Fitting a minibinder to a TetR family regulator

The surface this binder covers is a patch of helices on a TetR family transcriptional regulator from Staphylococcus. Leucine, methionine and phenylalanine side chains lie exposed there, alongside polar and charged ones. The binder is a helical miniprotein of 65 residues. Every structure and outcome here comes from a computer model, and none has been measured in the lab.

The target sequence: MYRHFENKAVLCIAMMDAQVETMFDEIQHFLATHATATAYERVKGILQIYVDLKETHFHTLSFIEKSINRSISIVQIPFYQQLAETISEQLDETEQSHFKTHLLLNCFSNEFYYFAKNDLKLSKEAYIQQVLDVILK

The starting binder: MPPGAVRRLIRQLSEAARAGDYRRIAQIVLRYVDDERFRDAFLRWYHRNPGAKPQILPAVVDLAQ

Modelled complex:
Amino acid sequence: MYRHFENKAVLCIAMMDAQVETMFDEIQHFLATHATATAYERVKGILQIYVDLKETHFHTLSFIEKSINRSISIVQIPFYQQLAETISEQLDETEQSHFKTHLLLNCFSNEFYYFAKNDLKLSKEAYIQQVLDVILK
Amino acid sequence: MPPGAVRRLIRQLSEAARAGDYRRIAQIVLRYVDDERFRDAFLRWYHRNPGAKPQILPAVVDLAQ
Repeated sequence: MYRHFENKAVLCIAMMDAQVETMFDEIQHFLATHATATAYERVKGILQIYVDLKETHFHTLSFIEKSINRSISIVQIPFYQQLAETISEQLDETEQSHFKTHLLLNCFSNEFYYFAKNDLKLSKEAYIQQVLDVILK
Repeated sequence: MPPGAVRRLIRQLSEAARAGDYRRIAQIVLRYVDDERFRDAFLRWYHRNPGAKPQILPAVVDLAQ
């Protein structure tokens, strides 16, 4: 019944393949050069790179996110799954690490991120810092 | 849809791209987005045409909304 919206979203995600691959290459390079950094600093760097993608492709990602909310679960989107796995790998292997990972990613929906930026007047760095301080402590 | 129909649509995409008619590309893509064979063929075509990608993606997103 809602497969038309799902197919549009899946198409747009696939059209972004190169930009997503570039993002993950940047993340892997960052992690390789920060292997001795704290988990907090490694996750912070991942989120900075991810937010850069969101800012560059705001309109496309906003459309995809709206389609997800109407038609499909966010966990079915392959690059979100890969991003969640990457973040979770930086955290201690506790029962809460997967839950914290998903909380982090939901705090960076386009709706929440641009609300914080436009209405609360938080810089990218300040928003990332506040979210990490709350969720990771 | 039959493979011949898909090939015809891909030719129409190529013609529109040469003409810089990115709205026409978006119209074709969204009209047939539910056909899996067309989606696969379109994505192969799209990724082989890197010069037009920055224009095609926004056109598809704008029309899809």

At the start, the binder's third helix lays F42, L43, Y46 and H47 over the target's L11, A14 and M15. L57, V60, V61 and A64 in its fourth helix, with Q65 at the tip, cover target K8, M15, T60 and F63. Binder L30, V33 and D34 meet the stretch from target H4 to L11. Each design below makes one mutation in the current lead, the best binder so far, and is compared with it. Mutations always refer to the binder.

What does R39Y do in the third helix? Computed binding stays about level. The arginine only grazes target N7, while the tyrosine rests against target L11. Elsewhere, hydrogen bonds trade places: binder Y46 and H47 find new partners, while those to target K8 and the A14 backbone disappear. The gains and losses may simply cancel, and the starting binder remains the current lead.

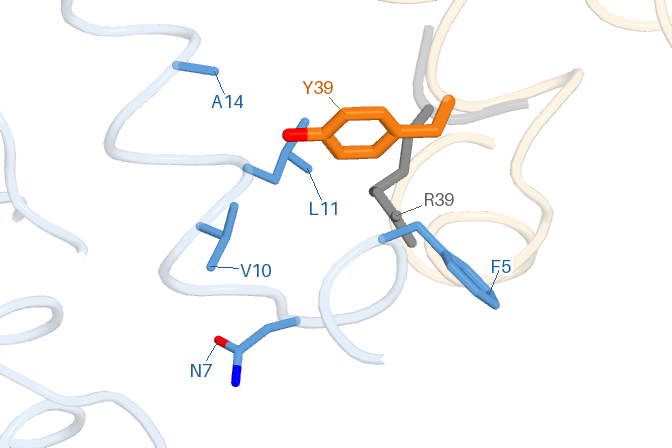
R39Y near target N7 and L11, with the old side chain in gray, the new one in orange and target residues in blue. Throughout, dashed lines are the polar contacts of just the one model drawn; the text goes by what most predictions agree on, which may be fewer bonds.

How does V60L, in the fourth helix, compare? It makes no real difference by the score, and valine stays. Both side chains lie against target M15, so the extra carbon finds no new partner. Binder L57 picks up target C12, while binder A64 loses its backbone hydrogen bond to target K8.

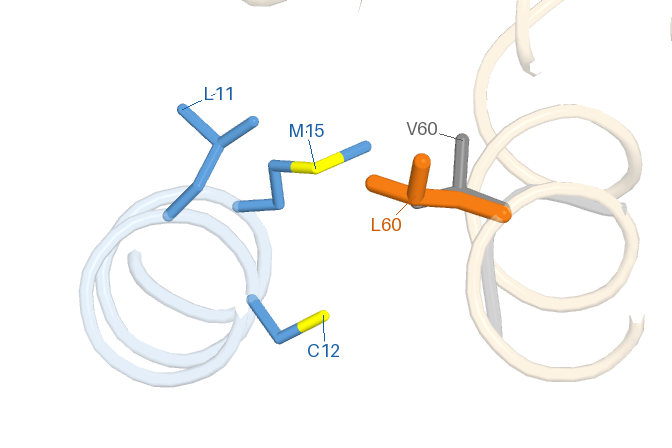
V60L beside target L11, C12 and M15.

What about V61F, one position along? This design is predicted to bind more weakly and is set aside. Valine sits on target T60 and F63. Phenylalanine keeps T60 and reaches C12 and M16, but leaves F63, as do binder A64 and Q65. The ring probably pries the end of the helix away from F63, a loss its new contacts do not repay.

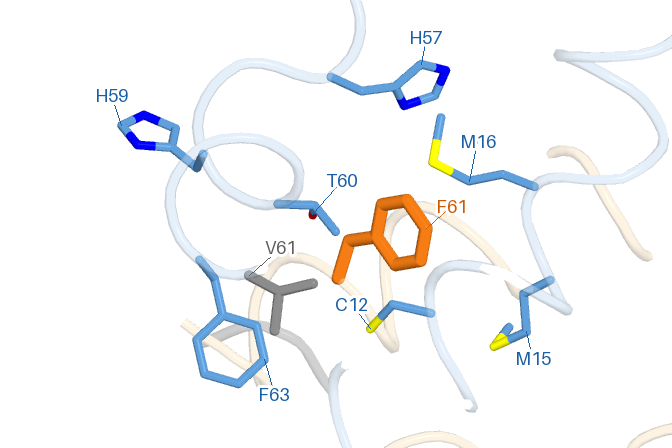
V61F among target C12, M16, T60 and F63.

What happens with L43A in the third helix? Computed binding goes down, so leucine is retained. It covers target L11 and A14, whereas alanine just brushes A14. Binder V29 comes into contact with L11 and binder R39 forms a hydrogen bond to target N7, but neither seems to replace the nonpolar surface that leucine buries.

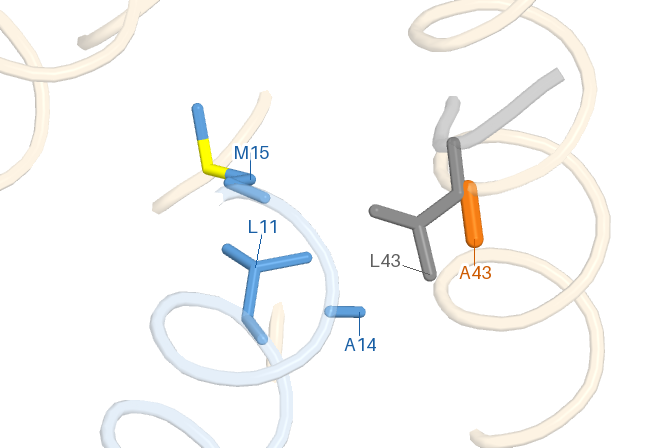
L43A next to target L11, A14 and M15.

Does R39L change the picture? The prediction hardly moves, and the current lead stands. Arginine's faint contact with target N7 becomes an equally faint one between leucine and target L11, while binder D34 lets go of target H4. Position 39 appears too peripheral for a greasy side chain to gain much.

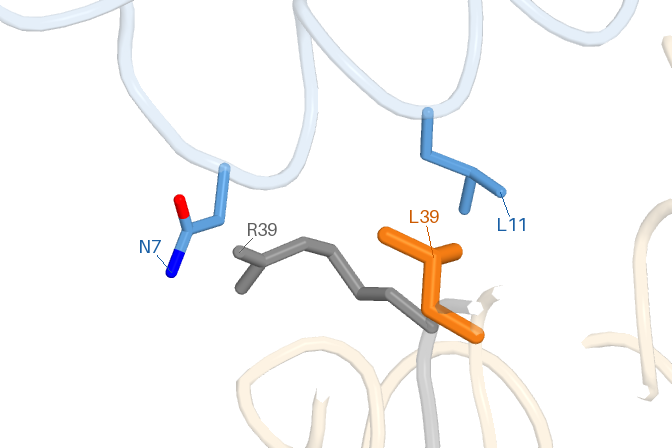
R39L with target N7 and L11.

How does A64F fare near the binder's C-terminus? It is predicted to bind more tightly and becomes the current lead. Alanine touches target F63 and makes a backbone hydrogen bond to target K8. Phenylalanine gives up that bond but nestles among K8, L11, C12 and F63. It likely fills a hollow lined by nonpolar groups, including the carbon stem of the lysine. The gain comes even though binder L30 loses K8 and binder D34 loses target H4.

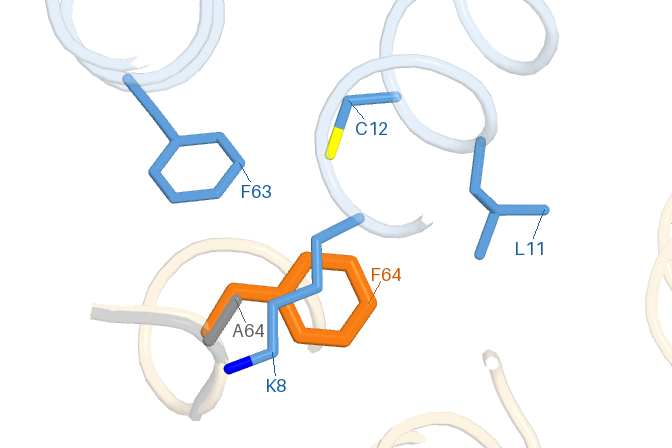
A64F among target K8, L11, C12 and F63.

And L57Y, earlier in the same helix? Computed binding drops sharply, and the mutation is discarded. Leucine lies on target M15 and T60. Tyrosine keeps M15 but trades T60 for target M16 and H57, and binder L43 and H47 both lose hold of M15. The longer side chain may disturb the way the binder closes around that methionine.

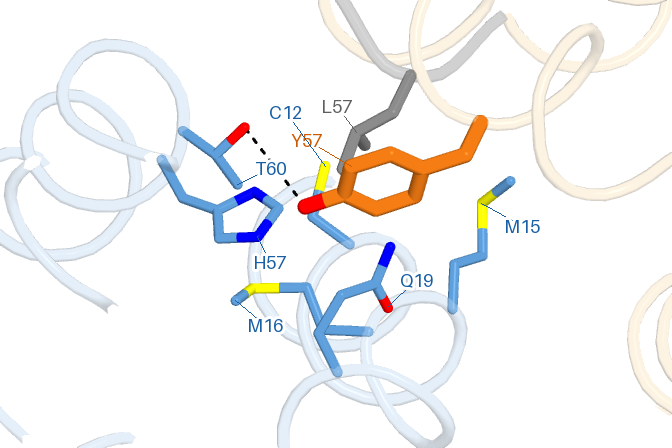
L57Y with target M15, M16, H57 and T60.

What is the effect of L43R? It is far inferior by the score and goes no further. In the current lead, leucine covers target L11, A14 and M15. With arginine the model cannot place the binder reliably, so there are no new contacts to interpret. Burying a charge on this nonpolar patch would be costly, and together with the alanine result this suggests the position needs a sizable hydrophobic side chain.

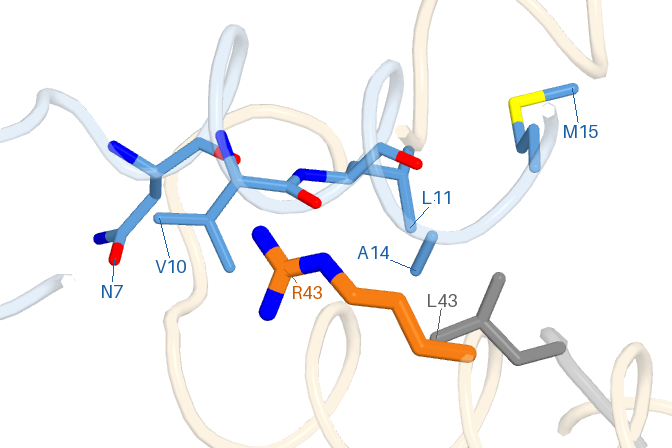
L43R overlaid on the current lead's pose, near target L11, A14 and M15.

Where does V60I land? Predicted binding is essentially unchanged, so valine remains. Isoleucine touches target M15 just as valine does, and the rest of the interface holds steady. As with leucine, one more carbon seems to fit here without adding anything.

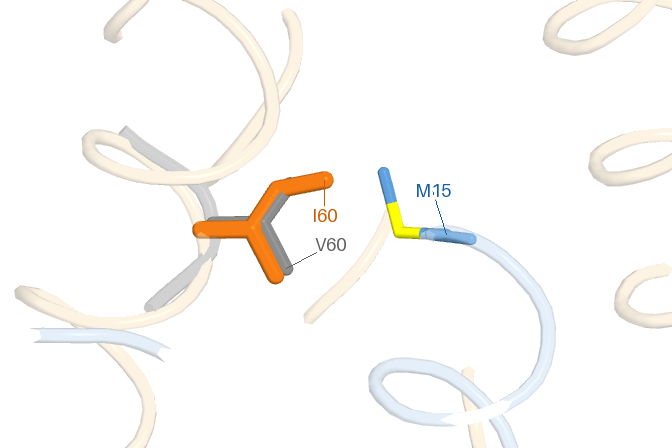
V60I beside target M15.

What comes of Y46N in the third helix? It is predicted to destabilize the complex severely and is not kept. Tyrosine rests on target M15, but asparagine makes no lasting contact, and the binder adopts a different pose. A broad ring is a good partner for methionine's flexible, sulfur-containing side chain, and a short polar amide probably cannot stand in for it.

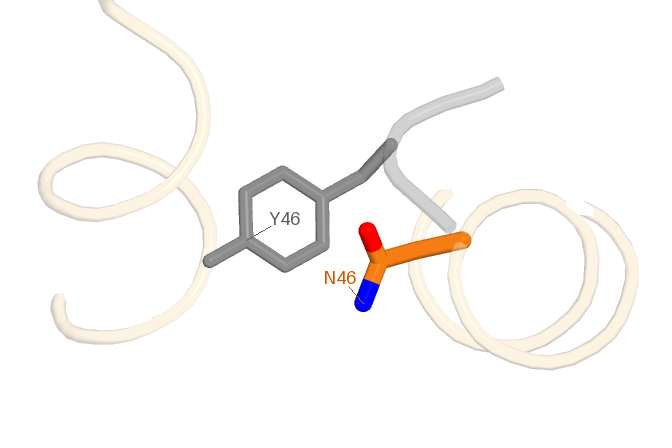
Y46N, with the old binder laid onto the new pose and no target residue near enough to draw.

How does the neighboring H47R turn out? This mutation is expected to hurt badly, and histidine stays. The histidine does two jobs, making a hydrogen bond to the backbone of target A14 and leaning on target M15. The arginine design yields no trustworthy pose. Arginine can also donate hydrogen bonds, but it may be too long and flexible to do both jobs from the same spot.

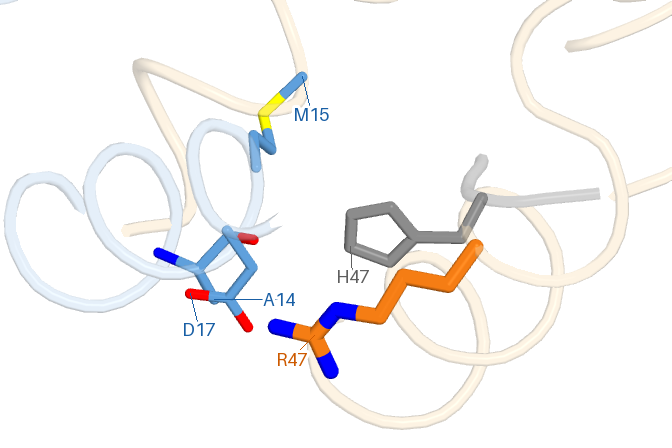
H47R overlaid on the current lead's pose, near target A14, M15 and D17.

What does V60F bring? Computed binding falls steeply, leaving the current lead in place. The ring keeps valine's contact with target M15 and adds target L11. However, binder L43 and H47 come off M15, and H47 loses its hydrogen bond to the target A14 backbone. Since leucine and isoleucine are tolerated, the likely problem is a bulky, rigid ring crowding the third helix.

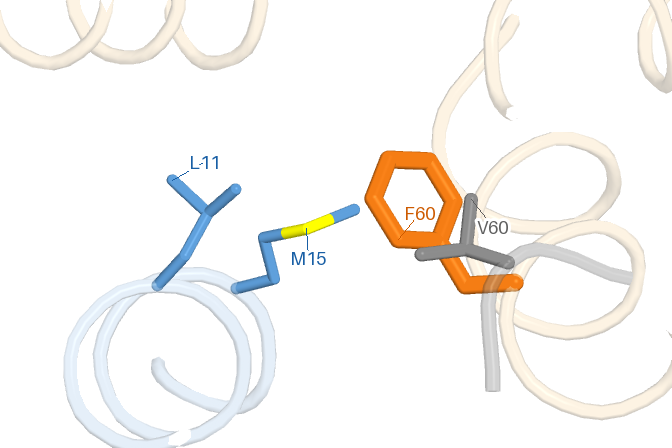
V60F against target L11 and M15.

Does R39Q make a difference? It comes out about even by the score and is not carried forward. In the current lead, arginine lies against target N7 and L11, while glutamine only skims N7. Aromatic, aliphatic and neutral polar replacements all leave the prediction much the same, which suggests that little depends on this side chain.

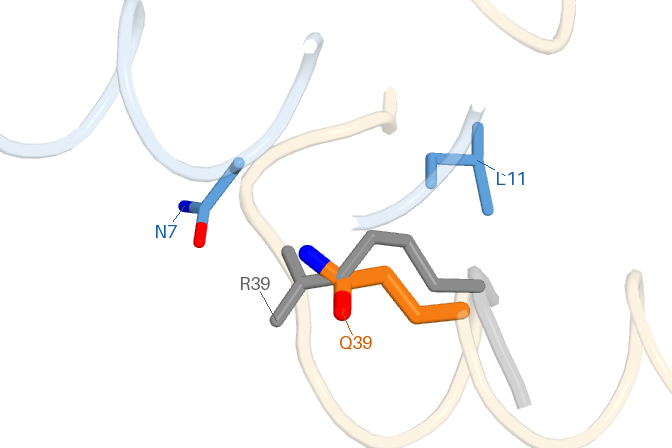
R39Q near target N7 and L11.

What follows from P54E, early in the fourth helix? It is predicted to stabilize the complex and joins A64F in the current lead. Neither proline nor glutamate has a consistent contact with the target. Farther off, binder D34 regains its packing and hydrogen bond with target H4, and the backbone of binder F64 bonds to target K8. Local contacts do not explain this result. Glutamate may suit the helix better than proline and subtly change how it sits, but that is conjecture.

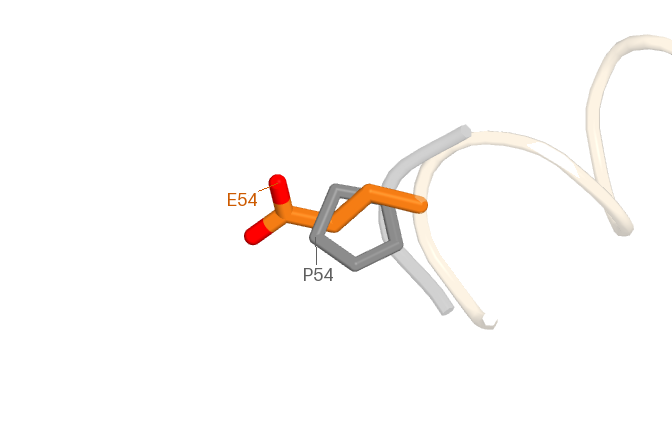
P54E, with no target residue near enough to draw.

How does L57Y behave with E54 present? It is again predicted to bind far more weakly and is dropped. Leucine now touches target M15, M16 and T60. Tyrosine keeps all three, adds target H57, and forms hydrogen bonds to both H57 and T60. Yet binder H47 again slips off M15, and binder Q65 leaves target F63. A side chain can apparently collect contacts of its own while spoiling the fit of others.

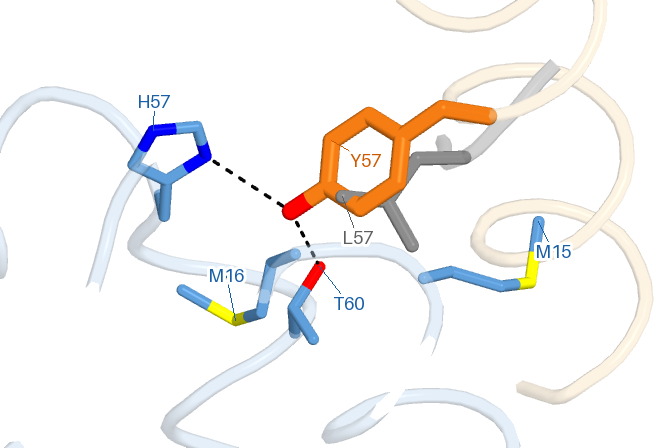
L57Y in the binder carrying E54, with target M15, M16, H57 and T60.

What about L57N at the same site? It is expected to hurt a great deal, so leucine stays. Its contacts with target M15, M16 and T60 give way to a complex the model cannot settle on. Asparagine is close to leucine in size but polar, a poor match for two methionines. Read alongside tyrosine, this suggests that both shape and hydrophobicity matter here.

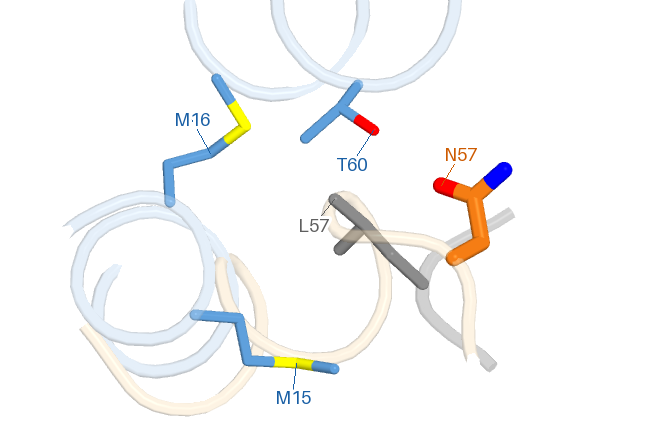
L57N overlaid on the current lead's pose, near target M15, M16 and T60.

How does Y46L perform? The design is much inferior by the score, and tyrosine is retained. Leucine still touches target M15, and binder K53 moves in to contact that residue and bond to its backbone. But binder H47 loses both M15 and its hydrogen bond to the target A14 backbone. With asparagine also faring poorly, the tyrosine ring seems to matter, perhaps by covering M15 while keeping H47 in position.

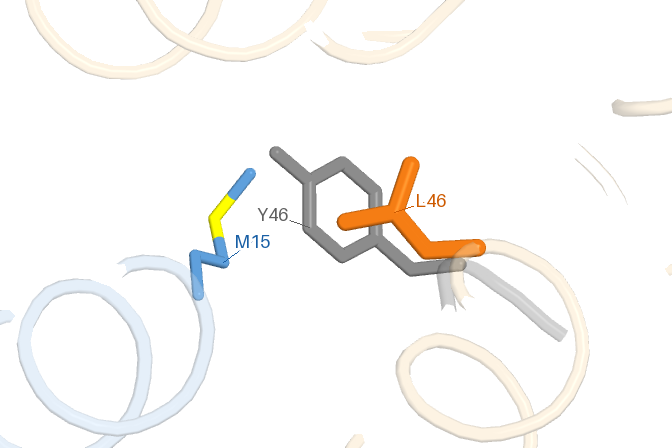
Y46L beside target M15.

The best design overall carries P54E and A64F. It is predicted to bind far more tightly than the starting binder, and the model is confident in its interface.

The final sequence: MPPGAVRRLIRQLSEAARAGDYRRIAQIVLRYVDDERFRDAFLRWYHRNPGAKEQILPAVVDLFQ

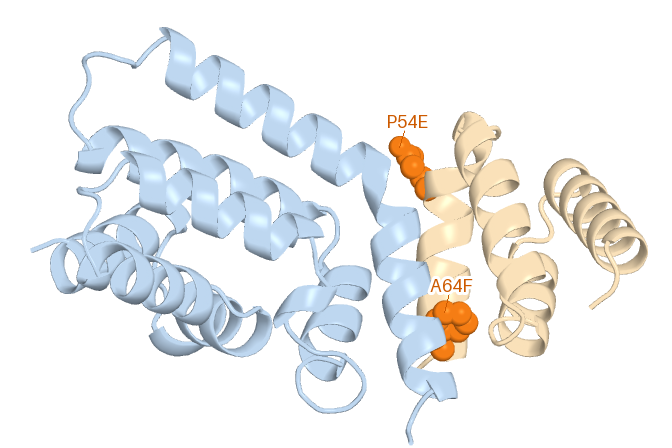
The whole final complex, with the target in pale blue, the binder in pale orange and the side chains of P54E and A64F as orange spheres.

The predictions favor a binder that wraps closely around target M15 and L11. Binder F42, L43, Y46, H47, L57 and V60 form that core. Of the side chains tried, leucine does best at 43 and 57, tyrosine at 46, and histidine at 47, where it also bonds to the target A14 backbone. Position 60 accepts valine, leucine or isoleucine. Toward target F63, the predictions prefer a compact valine at 61 and a phenylalanine at 64, which also reaches target K8, L11 and C12. Binder D34 supplies hydrogen bonds to target H4 and N7 at the edge, though it and F42 are untested by mutation. Glutamate is favored over proline at 54, apparently indirectly, and position 39 is permissive.

The changes to avoid, by these predictions, are aromatic rings at 57, 60 or 61, arginine at 43 or 47, and smaller or more polar replacements at 43, 46 or 57. Added bulk is expected to help where the target leaves room for it, as at 64, and to hurt where it pushes other binder residues off target M15 or F63.